A nanobody against the maize Orphans transcription factor

The target, from the Orphans transcription factor of Zea, has this sequence: MATQSPHVLVVDHSRVDCLVASIVLNSFNIRVTVAGGAMEALEFLDANNSHVDLILTDYCMPDMTGYDLLREVKESPRLKHIPVVITCTDVIPERIIECFEGGAEEYMIKPLKVSDVPRILSYM

The starting binder is a 124-residue nanobody: QVQLQESGGGLVQPGGSLRLSCAASGFTFSDYRMSWVRQAPEKGLEWVSTIIPEFDITYYKDSVKGRFTVSRDNAKNTLYLQMNSLKPEDAAQYYCARGVKPGPDGDEITSDLRGQGTQVTVSS

Here is the predicted structure of the unmutated complex.
């Protein structure tokens, strides 16, 4: 039996930040799917949710924030088991607390670093 | 190898103070959100406070806010809880924990690593 590689859905409207996250995660043999926004992520999750081990989402996205995506995931009986990690460039205490109270595993400051990956893996 | 060890509990009078310590080993302590949780007899596990890495953002259960202070010393891999103005209802086994979040059902707390605890007794 081949070993299963973890699969992370990276959600970010920034092409550069998606690329950085993909490179970092791939270096740990993590498969990455990229969605350019929360609606695209939800469409993917509707079709393929059994293959996603963790969602890594930017907070500051147009239309739906990463917090909005977190709540959609955690309010869905089918999806609520999927761990969600929020990323952002800003340190805003009220935002960070809200994310944890909403069920996020983690809030990380961008850019994603190699040193962050063991912690991400620990949530899976 | 991955361990948390609490200390500093004891018997105090109402209005008294205690300082709890938690020694961490086997992981990169400074990277993780750390929490204090407690369990009184005949009660479930109750969240008390959390300190978040990156600028040491802290937050507290309403009933302890203003009386308890969580802090950390990353050079010593140690988490602290300063408890002031202690009340009989604060009596419990106190645990430090890594990765505390709402459980799948929203009521309960889950944690991926917890120590053995230290007892706080408040005599009336």
């Amino acid at each position: 039996m081949a070993t299963q590689s973890p699969h992370v859905l990276v959600v970010d409207h920034s092409r550069v930040d998606c690329l950085v996250a993909s490179i970092v995660l791939n270096s740990f043999n993590i498969r990455v799917t990229v969605a350019g926004g929360a609606m695209e992520a939800l469409e993917f999750l509707d079709a393929n949710n059994s293959h996603v081990d963790l969602i890594l989402t930017d907070y500051c996205m147009p239309d739906m924030t990463g917090y909005d995506l977190l709540r959609e995931v955690k309010e869905s009986p089918r999806l609520k088991h999927i761990p969600v990690v929020i990323t952002c460039t800003d340190v805003i205490p009220e935002r960070i607390i809200e994310c944890f109270e909403g069920g996020a595993e983690e809030y990380m400051i961008k850019p994603l670093k190699v040193s962050d990956v063991p912690r991400i893996l620990s949530y899976m | 190898q991955v361990q948390l060890q609490e200390s500093g509990g004891g018997l105090v009078q109402p209005g008294g103070s205690l300082r709890l310590s938690c020694a961490a080993s086997g992981f990169t302590f400074s990277d993780y959100r750390m929490s204090w949780v407690r369990q009184a007899p005949e009660k479930g596990l109750e969240w008390v406070s959390t300190i978040i890495p990156e600028f040491d953002i802290t937050y507290y259960k309403d009933s302890v806010k203003g009386r308890f202070t969580v802090s950390r010393d990353n050079a010593k891999n140690t988490l602290y809880l300063q408890m002031n103005s202690l009340k009989p209802e604060d009596a419990a086994q106190y645990y430090c924990a890594r990765g505390v979040k709402p459980g799948p059902d929203g009521d309960e707390i889950t944690s991926d690593l917890r120590g053995q605890g230290t007892q706080v007794t408040v005599s009336s």

The site combines a helical face (P93, I96, I97, F100, E101), a strand from E106 to I109 and the loop residues V91 and E105, with R119 on another helix. The binder's CDR2 covers the hydrophobic part: I52 lies on target I96 and F100, F55 on V91, I57 on P93 and I97, and Y59 on I97. In CDR1, D31 and Y32 meet target R119, and R33 reaches F100 and E105. From CDR3, K101 pairs with target E105.

Numbering runs sequentially along each chain and follows no antibody scheme. Each mutant is built on the best design so far, the template. All structures and outcomes here are computed predictions, untested by experiment.

The D31W/R33D/E54F/P104E mutant looks like a far worse binder than the template in the prediction. In the template, D31 forms a salt bridge with target R119, while R33 lies against target F100 and hydrogen-bonds to the E105 backbone. The mutant cannot be placed reliably. Losing one charge and reversing the other could explain that, though the four mutations cannot be separated.

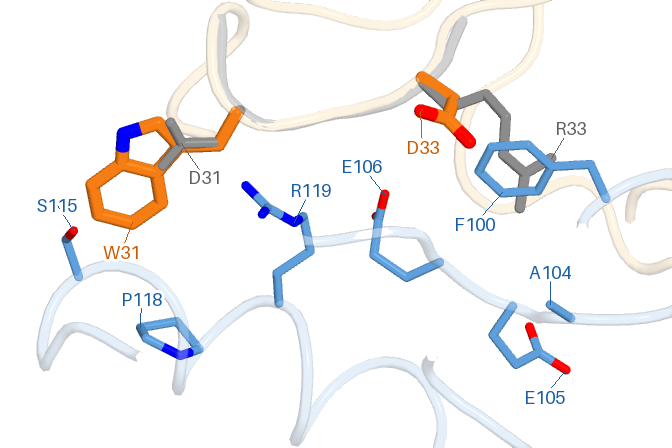
R33D and D31W laid onto the template's pose near target F100, E105 and R119, with old side chains gray, new ones orange and target residues blue. These views use one predicted model apiece and draw its polar contacts as dashes; the description keeps to bonds found in a majority of the models.

Against the template, D31E/R33K/P104A/D112N is predicted to give a much poorer binder. Both CDR1 charges survive, yet no dependable pose emerges. Since binder P104 only grazes target K80 and D112 has no lasting contact, I suspect that side-chain length and shape matter in CDR1 as well as charge.

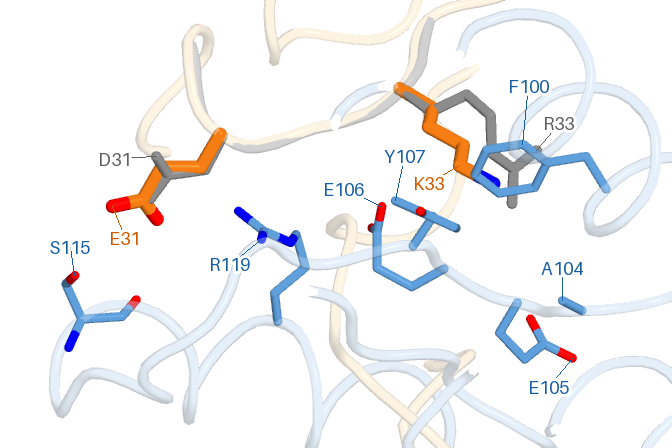
R33K and D31E laid onto the template's pose, beside target F100, E105 and R119.

With F55M applied, binding is expected to be reduced. The binder's phenylalanine rests on target V91, and with methionine the binding mode becomes uncertain. Both are hydrophobic, so this spot seems to prefer a broad, rigid ring to a flexible chain.

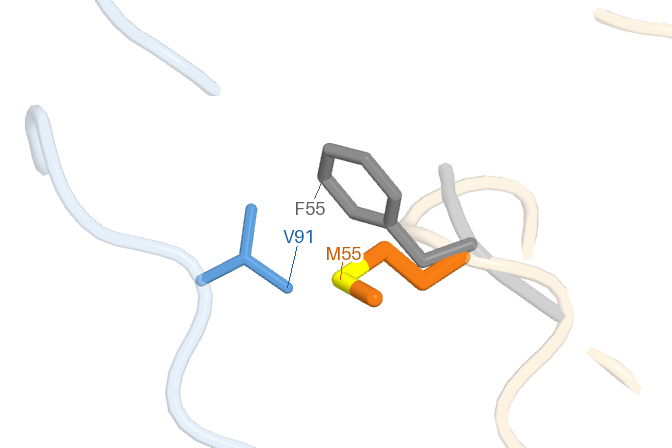
F55M next to target V91.

If the binder carries R33W, it is predicted to bind far less strongly. Tryptophan could in principle cover target F100, but it would struggle to reproduce arginine's hydrogen bond to the target E105 backbone. Without a trustworthy pose, that remains an inference.

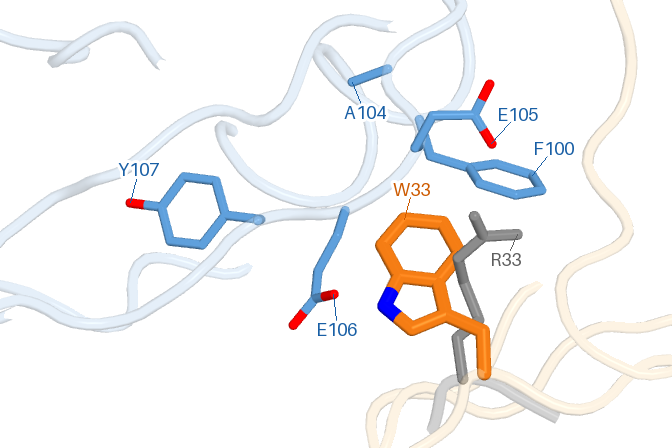
R33W with target F100 and A104 through Y107.

The R33F/I52W mutant is modelled as a worse binder than the template. Both original residues touch target F100, and I52 also touches I96. The new contacts are unresolved, but two added rings may crowd this patch, and phenylalanine has no side-chain donor for the target backbone.

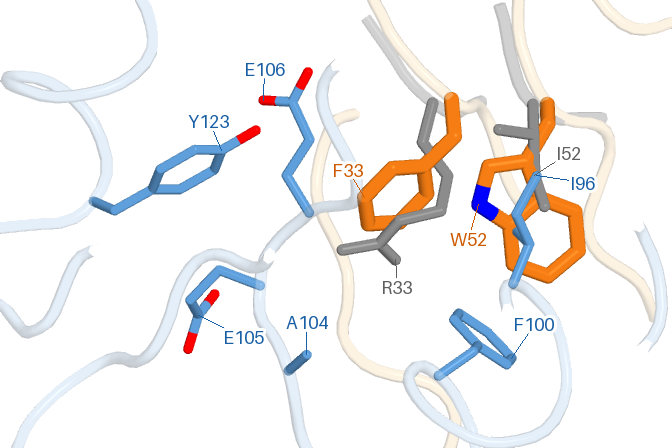
R33F and I52W around target I96, F100 and E105.

Relative to the template, E54R is predicted to leave binding about unchanged. Binder E54 only brushes target I109, whereas arginine makes a salt bridge with target E106 and lies against R119, and binder F55 gains target Y107. Repulsion between the two arginines may cancel those gains. The starting design remains the template.

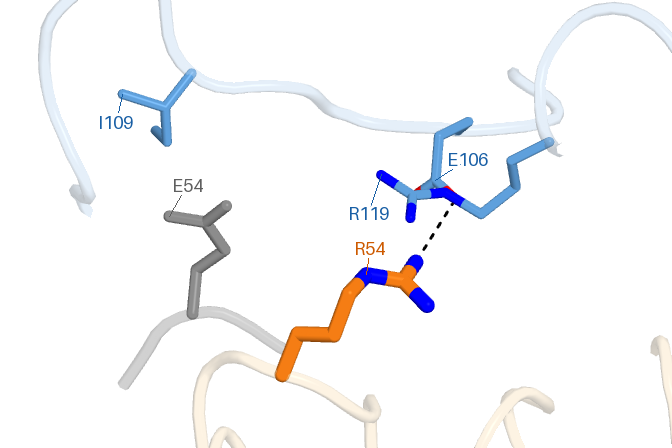
E54R among target E106, I109 and R119.

With R33I in place, modelled binding is reduced, and the nanobody finds no convincing position. Isoleucine offers hydrophobic surface for target F100 but no side-chain hydrogen bond. Together with the other replacements at 33, this suggests that the site wants arginine's combination of reach, a flat face and hydrogen-bond donors.

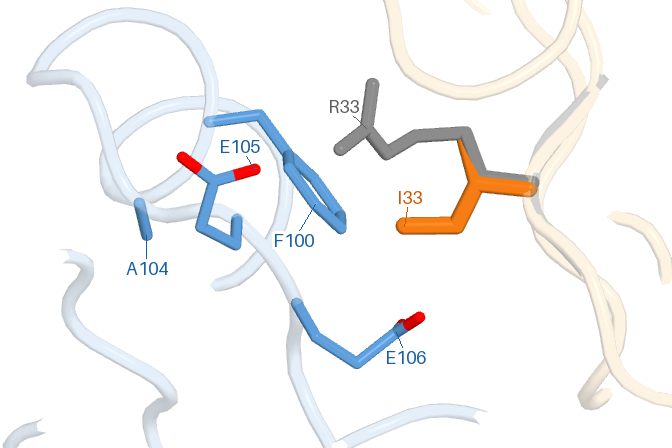
R33I laid onto the template's pose, near target F100 and E105.

If the binder takes E54K/P102H/P104R/S111F, it is expected to bind more strongly. The two CDR3 prolines hardly reach the target, but H102 now lies against target E101, and R104 packs against target E75 and forms a salt bridge with it. Neither K54 nor F111 holds a steady contact. Engaging those acidic residues is a plausible explanation, although no mutation is tested alone. All four enter the template.

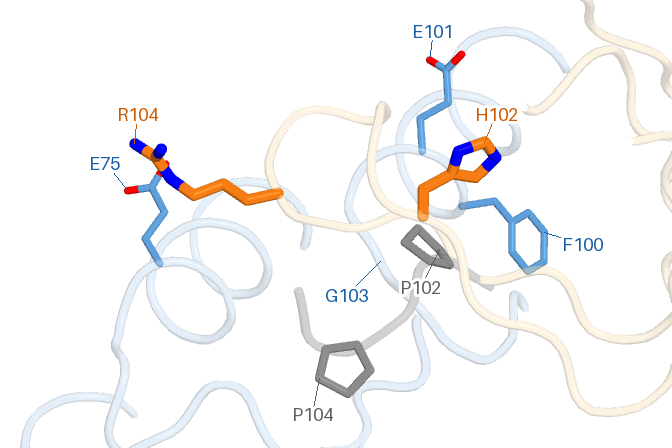
P102H and P104R with target E75, F100 and E101.

The F29S mutant looks like a better binder than this template in the prediction, and replaces it. Neither side chain at this CDR1 position steadily touches the target, and binder Y59 and H102 both lose contact with target E101, so the contacts do not explain the gain. In the new template, K54 hydrogen-bonds to the target Y107 backbone, while R104 hydrogen-bonds to target Y67 and sits near the like charge of R71.

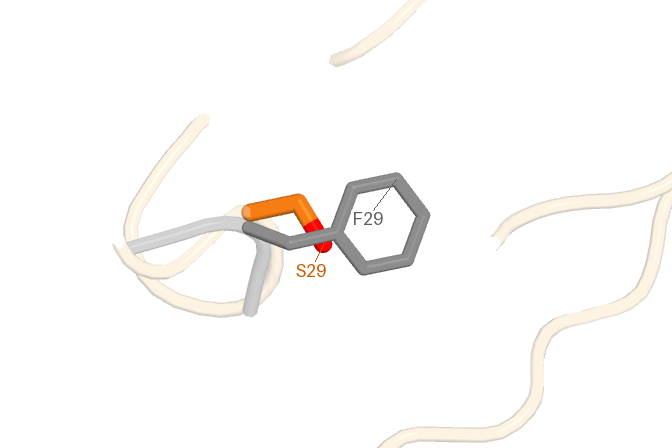
F29S, with no target residue close enough to draw.

Compared with the template, S29F/P53A/K54R/R104I is predicted to make a poorer binder. R54 trades the backbone hydrogen bond for a salt bridge with target E106, again close to R119. I104 gives up target Y67 and leans on K74 and E75. Binder Y59 and H102 regain target E101, but Y32 leaves R119. Positions 29 and 53 stay off the interface, though undoing F29S probably contributes to the loss.

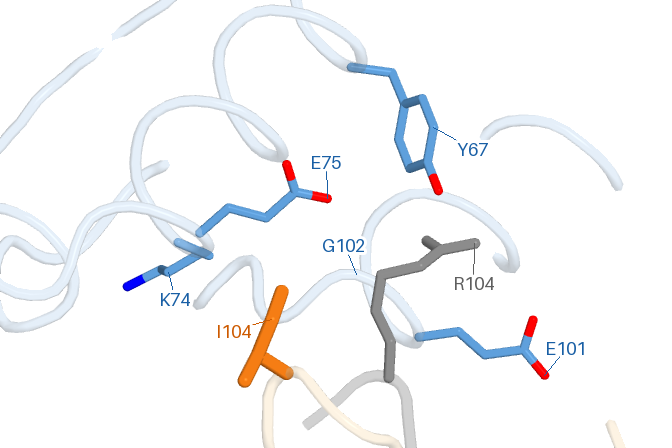
R104I near target Y67, K74 and E75.

With D31N/Y59R applied, computed binding is greatly reduced, and no reliable pose remains. The template's D31 hydrogen-bonds to target R119 through its backbone, which asparagine could also do, but the complementary charge is gone. At 59, a charged side chain replaces a ring lying on hydrophobic target I97. Either change could be responsible.

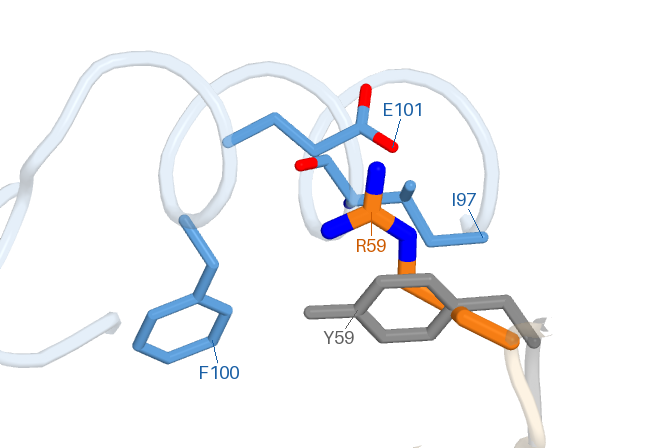
Y59R laid onto the template's pose, beside target I97, F100 and E101.

If F55V/R104I is introduced, the binder is predicted to hold the target far less strongly. In this template F55 spans target V91, I96, Y107 and I109, a patch that valine is probably too small to cover. Isoleucine at 104 also cannot keep the hydrogen bond to target Y67. The mutant's placement is too uncertain to read new contacts from.

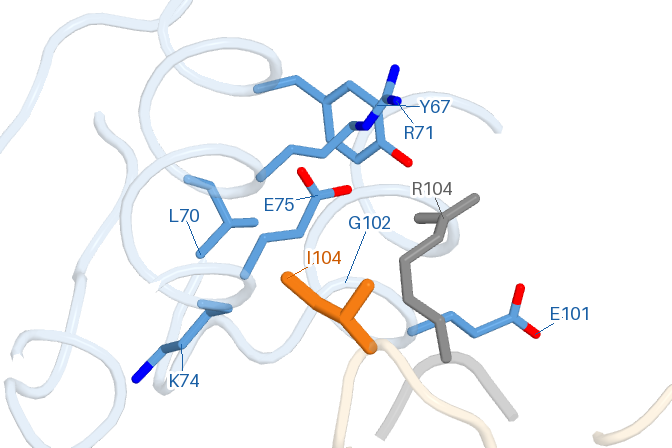
R104I with target Y67, R71, K74 and E75.

The S29F/P53D/K54E/R104V mutant is modelled as a far worse binder than the template, with no settled pose. It undoes F29S and replaces the residues that hydrogen-bond to target Y107 and Y67. It also makes the binder considerably more negative, which may be unwelcome on a surface carrying E105 and E106.

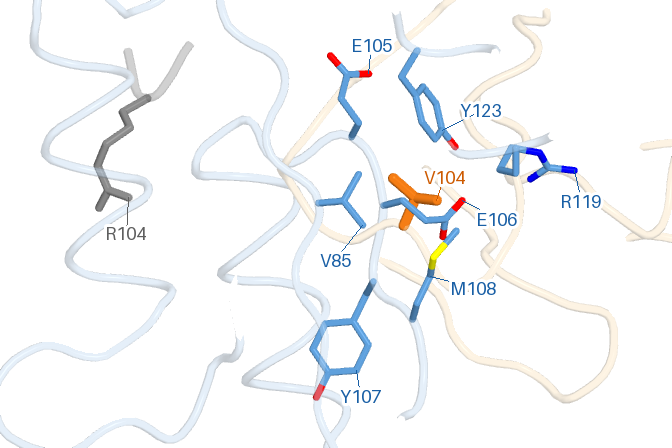
R104V laid onto the template's pose, with target E105, E106, Y107 and R119.

Against the template, Y59F is predicted to leave a much poorer binder. The ring keeps target I97 and adds E101, and binder R104 is no longer close to target R71, so the contacts give no reason for such a drop. Only the hydroxyl is removed, which suggests that it matters in some way the pose does not reveal.

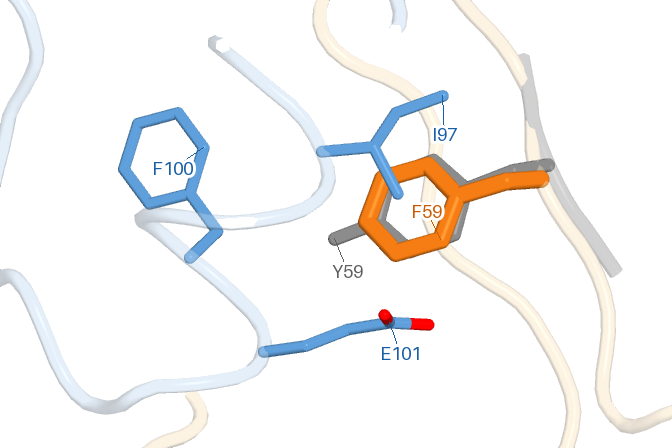
Y59F beside target I97, F100 and E101.

With D31E/Y32T in place, binding is expected to weaken. The template holds target R119 through the D31 backbone and the Y32 ring, and neither replacement keeps a steady contact. Binder Y59 picks up target E101, but that apparently does not make up for releasing R119.

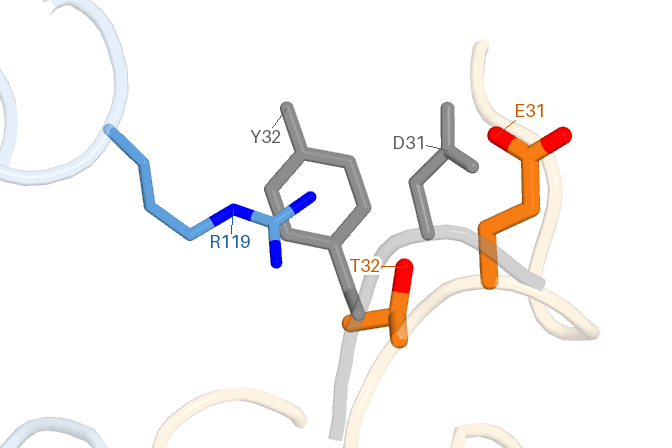
D31E and Y32T with target R119.

If the binder carries K54R/G103S/R104I/D105G, it is predicted to bind less strongly. R54 keeps the hydrogen bond to the target Y107 backbone and adds a salt bridge with E106. I104 exchanges the hydrogen bond to target Y67 for packing against R71, K74, E75 and G102, while binder S103 and G105 make no lasting contact. Binder Y59 gains target E101, and Y32 loses R119. That loss, or a hydrophobic side chain among charged ones, may outweigh the additions.

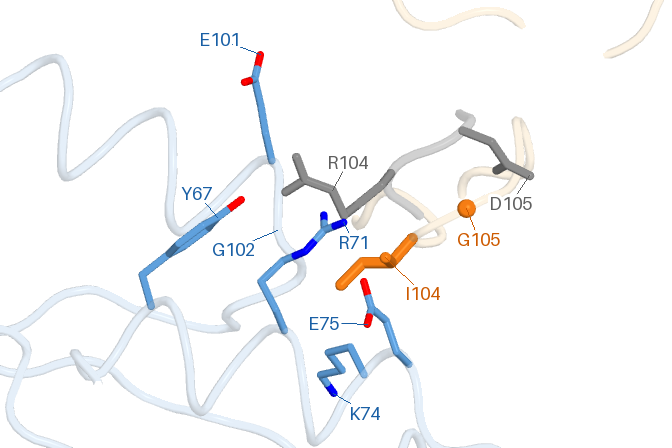
R104I and D105G with target Y67, R71, K74 and E75.

The P53A/K101N mutant looks like a better binder than the template in the prediction, and both mutations are kept. Position 53 has no steady contact before or after. N101 gives up lysine's salt bridge with target E105 and only skims F100, G103, A104 and E105. The contacts do not account for the improvement, and neither mutation can take the credit alone.

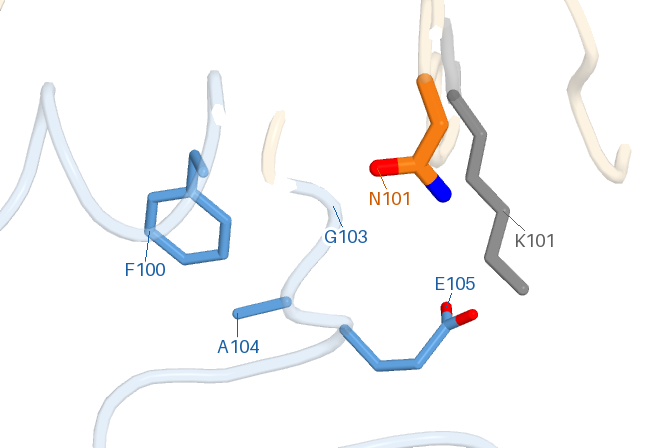
K101N near target F100, G103, A104 and E105.

The best design of the series carries F29S/P53A/E54K/K101N/P102H/P104R/S111F. It is predicted to bind far better than the start, with moderate confidence in the modelled interface. Its sequence is: QVQLQESGGGLVQPGGSLRLSCAASGFTSSDYRMSWVRQAPEKGLEWVSTIIAKFDITYYKDSVKGRFTVSRDNAKNTLYLQMNSLKPEDAAQYYCARGVNHGRDGDEITFDLRGQGTQVTVSS

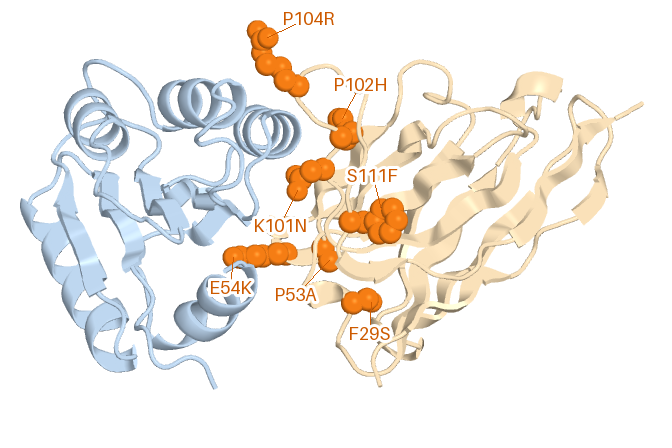
The whole final complex, with the target pale blue, the binder pale orange and side chains that differ from the start as orange spheres.

The predictions favor a binder that covers the target's hydrophobic patch with CDR2: phenylalanine at 55 over V91, I96, Y107 and I109, isoleucine at 52 on F100, isoleucine at 57 on P93, I96 and I97, and tyrosine at 59, hydroxyl included, against I97 and E101. In CDR1 they favor R33 between target F100 and the E105 backbone, with D31 and Y32 holding target R119. In CDR3 they lean toward arginine at 104, which pairs with target E75 despite nearby R71, although that position only ever changes alongside others. Serine at 29 and the A53/N101 pair are also preferred, for reasons the contacts leave open.

The predictions argue against replacing binder R33, even with lysine, against removing the ring at 55 or the hydroxyl at 59, and against loosening the hold on target R119. More tentatively, they disfavor aliphatic or acidic residues at 104. An extra salt bridge is not enough by itself, since binder R54 reaches target E106 in every mutant that carries it and none of them is predicted to bind better.